# Reading a minibinder interface on holo-[acyl-carrier-protein] synthase

The target, holo-[acyl-carrier-protein] synthase: MKILGIGVDIESVERFHGLTIKSDSQFLNKIYTKNELKYCFSHKKHAQHLAVRFAGKEAVIKAMNGVSGKIFSVKDINIINTDNGSPVVKISKIYGNARVLISLSHCHDKAIAFVVVVRD

The starting 69-residue minibinder: GDEDDEGKPLSKEEQDEALEFLANLPAGVTDEELIKKMLRLMIRIFKSYGEKYSPSEKKMISTIRKVLQ

Predicted starting complex, target first:
């Protein structure tokens, strides 16, 4: 098993406070996929969900920089949740047996993402 | 002991410093020794969050331990 890339990102949750689909759609659609917006805004406290996904996308970009010559934007990355609530990263192209592992959390007012890209 | 493998849990100030260090590293780190240092530090951060890990944290911890062996 080999590590191909690693990324960590921290974001302030307050930075995402007060965002709404109605008033902030241009900003939100530049960053988040439709699936991500549906998930985040299904929660009453959507700011923390938006923050951790933004941190997750940035962490994925950092980790993938050493794996692929392709430059990814935050919109190219889709973070979905499985039935047990675990986050899973979907990006358009991962070569070989590479897998992207992600952990999303928050501590106080910070959203934190850890990403590791591995190949078996 | 534990410090040789994964280190002891971090204080709150140490956690904040470790997270800032990891988050400010340049993209595309490929140096194997730096990667191992980052992975060991990530384990210490996870251990500092407590005893219960989410399924994604468990999978990440297990994968990191496998790589560091």
């Amino acid at each position: 098993m080999k590590i191909l890339g690693i990324g960590v990102d921290i974001e302030s949750v307050e930075r995402f406070h007060g965002l709404t689909i109605k008033s902030d759609s241009q900003f939100l659609n530049k960053i988040y996929t439709k699936n991500e917006l549906k998930y985040c805004f299904s929660h009453k406290k959507h700011a923390q969900h938006l923050a951790v996904r933004f941190a997750g996308k940035e962490a994925v970009i950092k980790a993938m920089n050493g794996v692929s010559g392709k430059i990814f934007s935050v919109k190219d990355i889709n973070i979905i949740n499985t039935d047990n609530g675990s986050p899973v990263v979907k990006i358009s192209k991962i070569y070989g047996n590479a897998r992207v592992l992600i952990s999303l959390s928050h501590c106080h007012d910070k959203a934190i993402a850890f990403v590791v890209v591995v190949r078996d | 002991g534990d410090e040789d493998d994964e280190g002891k849990p971090l204080s709150k100030e140490e956690q904040d410093e470790a997270l800032e260090f990891l988050a400010n590293l340049p993209a595309g780190v490929t140096d194997e020794e730096l990667i191992k240092k980052m992975l060991r530090l990530m384990i210490r951060i996870f251990k500092s969050y407590g005893e219960k890990y989410s399924p994604s944290e468990k999978k990440m911890i297990s994968t990191i331990r496998k790589v560091l062996q």

The site is a largely hydrophobic face of the target's strands. Binder helix 1 covers target Val8, Ile10 and Ile112, and the following loop meets Lys62 and Asn65 on a target helix. Binder helix 2 rests on target Ile3, Ile6 and Phe114, while helix 3 reaches target Met1, Leu101 and Val116.

All structures and outcomes here come from prediction rather than measurement. Each variant is built on the best design so far, called the reference, and every mutation is in the binder.

## 1. K12L and A23W

Per the model, binding after K12L and A23W moves sharply downward from the starting reference. Binder Ala23 nestles against target Val8 and Ile10, its backbone hydrogen-bonded to Lys62. Tryptophan keeps Ile10 but bonds to target Asp9 instead, and binder Ala27 and Gly28 also lose Lys62. Position 12 has no stable contact either way, so crowding at 23 is the likelier cause.

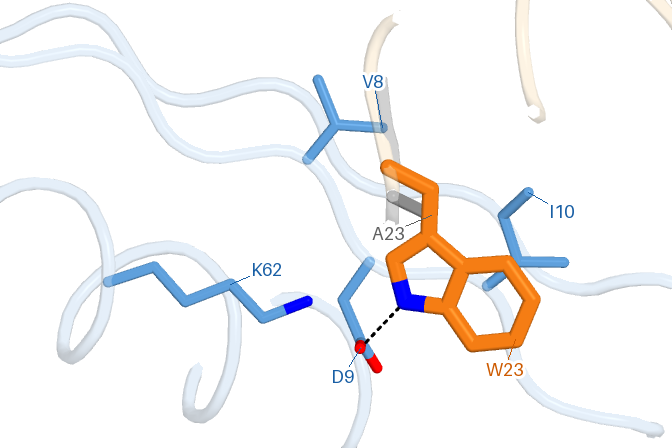
A23W, with the old side chain gray, the new one orange, and target Val8, Asp9, Ile10 and Lys62 blue. Dashes in these pictures mark polar contacts in a single prediction; some don't hold up in repeat predictions, and the text doesn't count them.

## 2. L22N and K66V

The L22N, K66V form is predicted to perform far worse than the reference. Beforehand, binder Leu22 lies against target Val8, and binder Lys66 against target Met1. The variant cannot be placed reliably, so its contacts are unknown. Polar asparagine may suit the valine surface poorly, but neither mutation is tested alone.

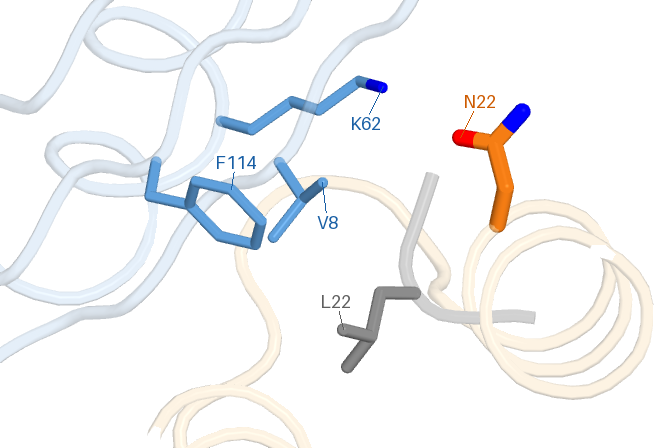
L22N laid onto the earlier pose, near target Val8, Lys62 and Phe114.

## 3. A23R and Y49L

Checked in silico, A23R with Y49L looks like a downgrade. Binder Arg23 keeps the backbone bond and forms a salt bridge with target Asp9, but brings positive charge close to target Lys62, which binder Ala27 and Gly28 again release. Binder Leu49 meets target Cys107, whereas tyrosine grazed Ser105, Ile112 and Phe114. A new salt bridge may not repay the disturbance around it.

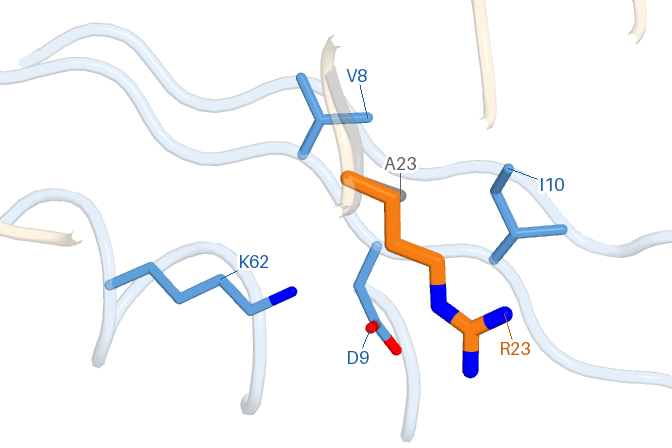
A23R beside target Val8, Asp9, Ile10 and Lys62.

## 4. A23Y and L39Y

If A23Y and L39Y are applied, binding is expected to fall steeply. In the reference, binder Ala23 sits by target Val8 and Ile10, and binder Leu39 covers target Ile3 and Ile6. No dependable pose emerges with the tyrosines, whose rings are plausibly too bulky for one or both places.

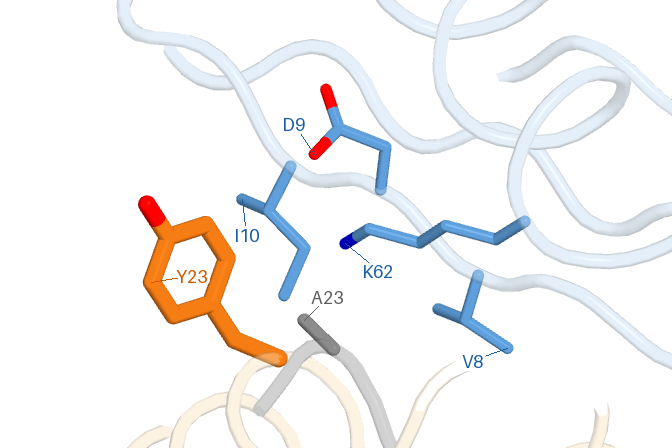
A23Y with target Val8, Asp9, Ile10 and Lys62.

## 5. L19T, A27K, I45G and F46L

Modelled binding drops far below the reference after L19T, A27K, I45G and F46L. Binder Leu19, Ile45 and Phe46 all touch target Phe114, and all become smaller. Binder Ala27, next to target Lys62, becomes positively charged. Lost hydrophobic cover and repulsion are both possible, but there is no trustworthy pose to distinguish them.

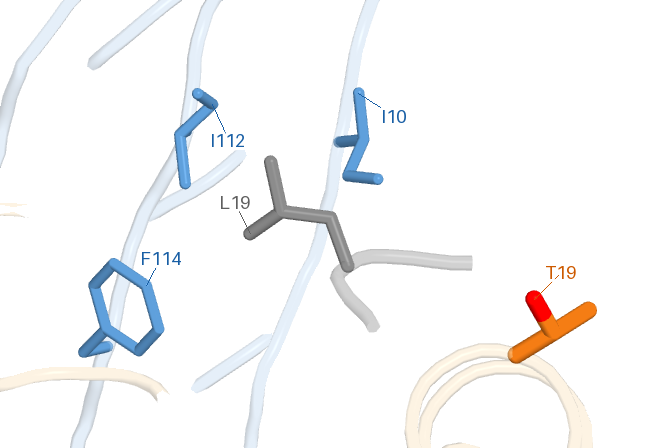
L19T laid onto the earlier pose, near target Ile10, Ile112 and Phe114.

## 6. N24S and E51R

Against the target, the N24S, E51R form is predicted to perform better than the reference, and both mutations carry forward. Binder position 24 has no lasting contact before or after. Binder Arg51 just brushes target Leu104 and Ser105, where glutamate had no stable partner. Such faint contacts do not explain the gain.

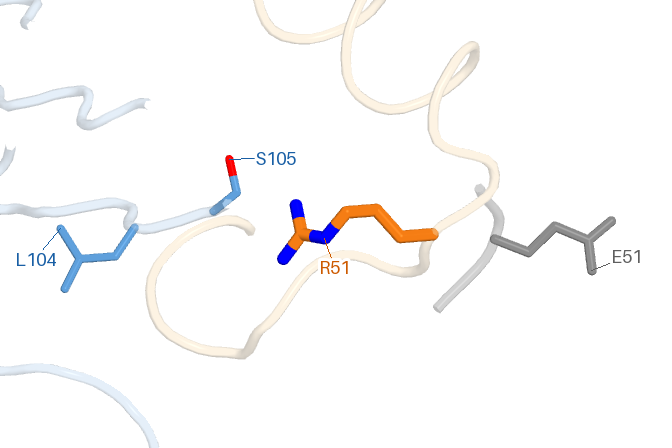
E51R near target Leu104 and Ser105, with the old binder laid onto the new pose.

## 7. F46E and R51L

In silico, F46E with R51L looks like a major downgrade, with no reliable pose. Binder Phe46 leans on target Phe114, and burying a carboxylate there would probably be costly because it must shed its water. Binder Arg51, lightly touching target Leu104 and Ser105, is removed too and may account for part of the loss.

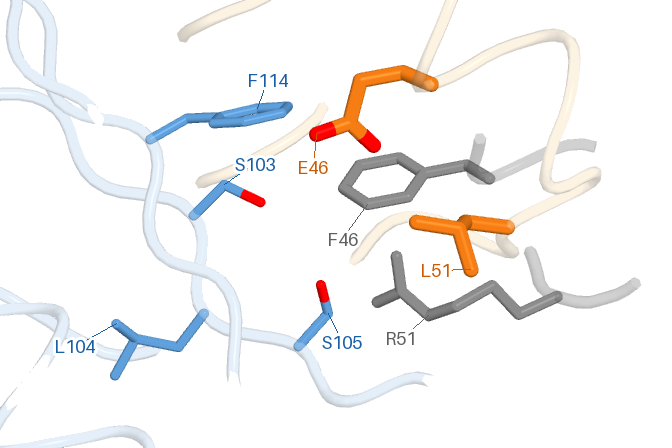
F46E and R51L with target Ser103, Leu104, Ser105 and Phe114.

## 8. L25F, F46M, K52P and S54N

With L25F, F46M, K52P and S54N applied, predicted binding goes up, and all four enter the reference. Binder Asn54 hydrogen-bonds to the backbone of target Leu104, where serine had no regular contact. Binder Met46 preserves the packing on target Phe114, and binder Met60 adds target Val115. Binder position 25 trades a light touch on target Val8 for one on Lys62, while position 52 stays unengaged. The new hydrogen bond is an attractive explanation, though it is not isolated.

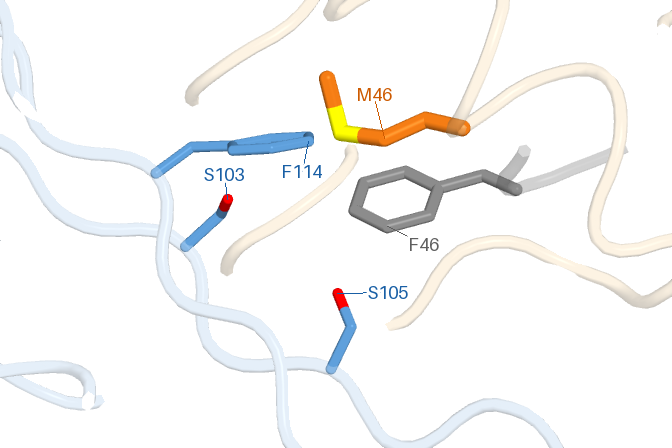
F46M beside target Ser103, Ser105 and Phe114.

## 9. L22M, A23P, A27V and E57Q

Per the model, L22M, A23P, A27V and E57Q move binding sharply downward, and the pose shifts. Binder Met22 retains target Val8, but binder Pro23 loses the backbone bond to target Lys62, and binder Val27 keeps only target Asn65. The hydrogen bond from binder position 57 moves from target Ser105 to Ser103. Proline's constrained backbone may distort the end of helix 1.

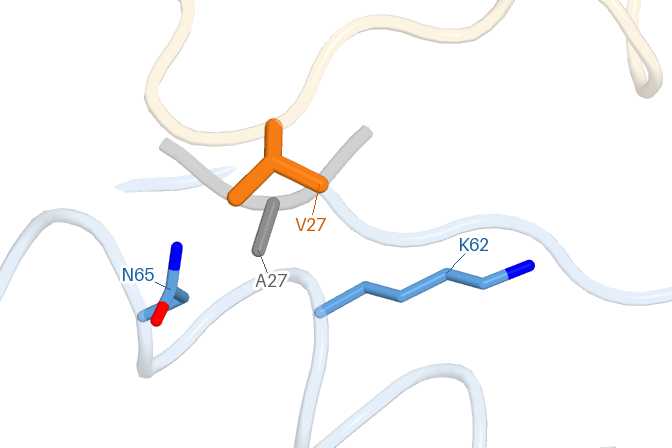
A27V with target Lys62 and Asn65.

## 10. K12D, D16Q, E57T and M60D

The K12D, D16Q, E57T, M60D form is computed to perform far worse than the reference and finds no convincing pose. Binder Met60 normally spans target Leu101 to Ser103 and Phe114 to Val116, a mostly nonpolar patch that probably suits aspartate badly. The mutations also replace binder Glu57, which bonds to target Ser105, and binder Lys12 and Asp16, which lie by target His108 and Lys110.

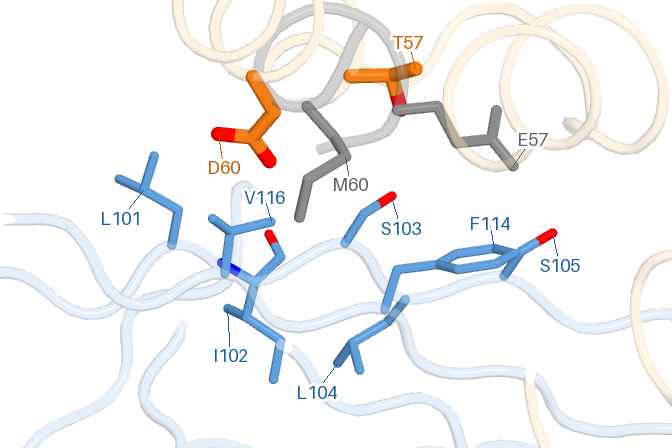
M60D and E57T with target Leu101 to Ser105, Phe114 and Val116.

## 11. M60I and V67A

Checked computationally, M60I with V67A looks like a downgrade. Binder Ile60 keeps methionine's partners except target Val115, and binder Ala67 still meets target Met1 and Ile3. Binder Leu39 and Met42 both leave target Ile6, although binder Arg51 and Ile64 gain contacts. A branched side chain at 60 or a smaller one at 67 may fit less snugly despite having similar neighbours.

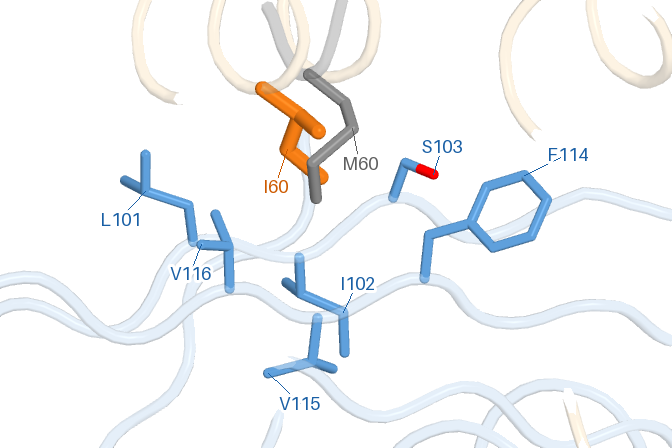
M60I with target Leu101 to Ser103 and Phe114 to Val116.

## 12. G28A and R51L

If G28A and R51L are applied, binding is predicted to fall a long way. Binder Gly28 skims target Lys62, Asn65 and Gly66, and binder Arg51 skims target Ser105 and His106. Neither replacement holds a contact, but those small losses hardly explain the drop. The loop may need glycine's backbone freedom, or Arg51 may matter more than it appears, since variant 7 also removes it.

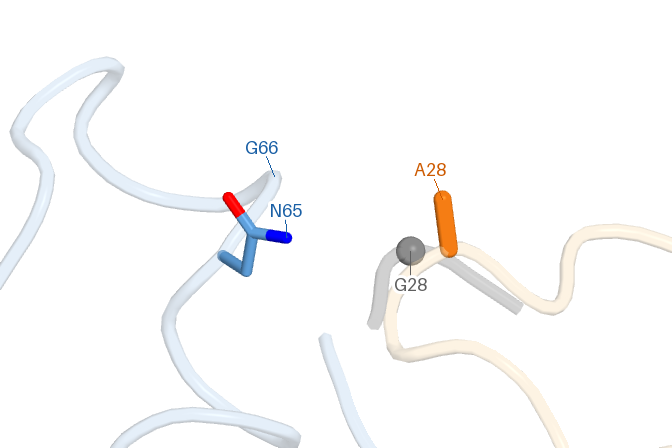
G28A near target Asn65 and Gly66.

## 13. K12Y, L22W, G28T and M38I

Modelled binding moves steeply downward after K12Y, L22W, G28T and M38I. Binder Tyr12 adds target Cys107, binder Trp22 adds target Phe114, and binder Ile38 retains target Ile6. However, binder Ala23, Ala27 and the new Thr28 all lose target Lys62. Extra bulk at 22 or 28 may lever this segment away, outweighing the added packing.

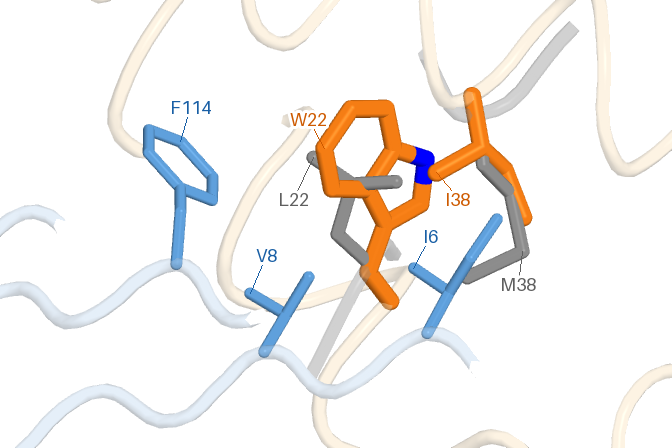
L22W and M38I with target Ile6, Val8 and Phe114.

## 14. K12V, L19A, I35T and L39I

The K12V, L19A, I35T, L39I form is predicted to perform on a par with the reference, which stays unchanged. Binder Ala19 gives up target Phe114 but keeps Ile10 and Ile112. Binder Thr35 and Ile39 both hold target Ile3, though the latter loses Ile6, and binder Met60 loses target Val115 and Val116. New packing may compensate: binder Val12 reaches target Cys107, and binder Asp16 settles on target Ile10 and Lys110.

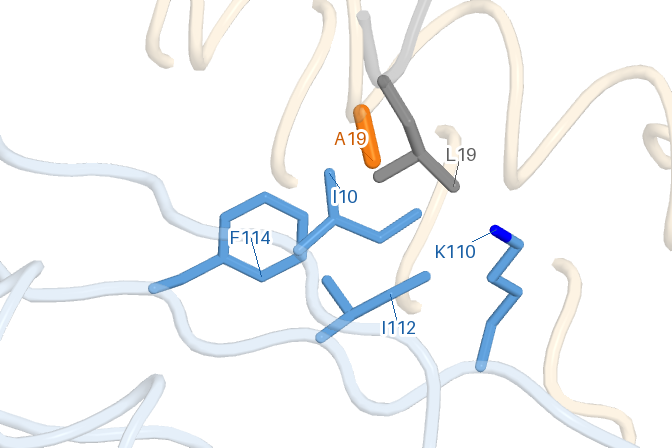
L19A with target Ile10, Lys110, Ile112 and Phe114.

## 15. L19A, L22F, A23G and A27L

In silico, combining L19A, L22F, A23G and A27L looks like a large downgrade. In the shifted pose, binder Gly23 loses the bond to target Lys62, and binder Ala19 only grazes target Ile10. Binder Phe22 adds target Phe114, while binder Leu27 loses target Asn65. Because variant 14 tolerates L19A, suspicion falls more on the other mutations; glycine, for example, may loosen helix 1.

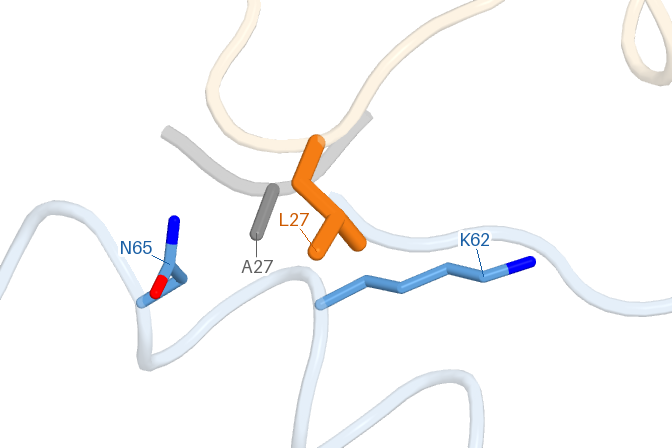
A27L beside target Lys62 and Asn65.

## 16. M42F and I45M

If M42F and I45M are applied, predicted binding stays about flat, and neither is kept. Binder Phe42 holds target Phe114 while exchanging Ile6 for Ser103, and binder position 45 moves from target Phe114 to Ile112. Binder Leu19, Ala27 and Leu39 each lose some packing, but binder Val29 gains a backbone hydrogen bond with target Ile6. This patch seems able to accommodate different hydrophobic shapes.

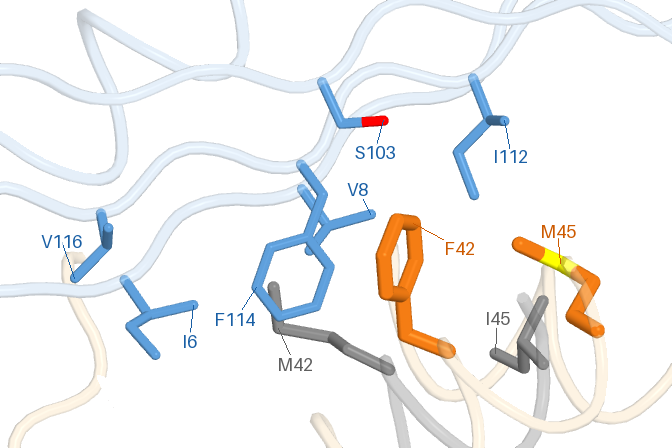
M42F and I45M with target Ile6, Val8, Ser103, Ile112, Phe114 and Val116.

## The resulting design and its lessons

The best design is variant 8, which carries N24S, L25F, F46M, E51R, K52P and S54N and is predicted to bind better than the start.

Its sequence: GDEDDEGKPLSKEEQDEALEFLASFPAGVTDEELIKKMLRLMIRIMKSYGRPYNPSEKKMISTIRKVLQ

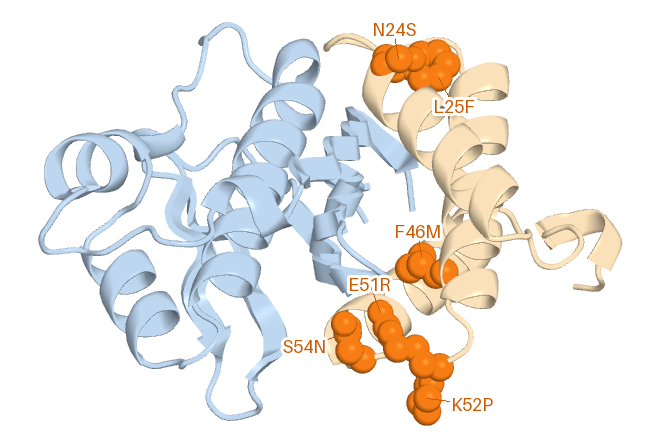
The whole final complex, with the target pale blue, the binder pale orange and side chains that differ from the start as orange spheres.

The predictions favor hydrophobic cover across the target's strands. Binder Leu19 and Leu22 cover target Ile10 and Val8, binder Ile35, Met38, Leu39 and Val67 cover the area around target Ile3 and Ile6, and binder positions 42, 45, 46 and 60 gather around target Phe114. Flexible methionine appears well suited to 60, while 19, 35, 39, 42 and 45 accept some substitutions.

Beside that surface, the favored design is polar: binder Asn54 and Ser56 bond to the backbone of target Leu104, and binder Glu57 bonds to target Ser105, with binder Arg51 nearby. Next to target Lys62 and Asn65, the predictions favor small binder residues, specifically Ala23, Ala27 and Gly28.

Because the mutations come in groups, the warnings for single positions are inferences. The predictions argue against bulk, proline or glycine at binder position 23, larger residues at 27 and 28, acidic residues at 46 and 60, and replacing Leu22 or Arg51.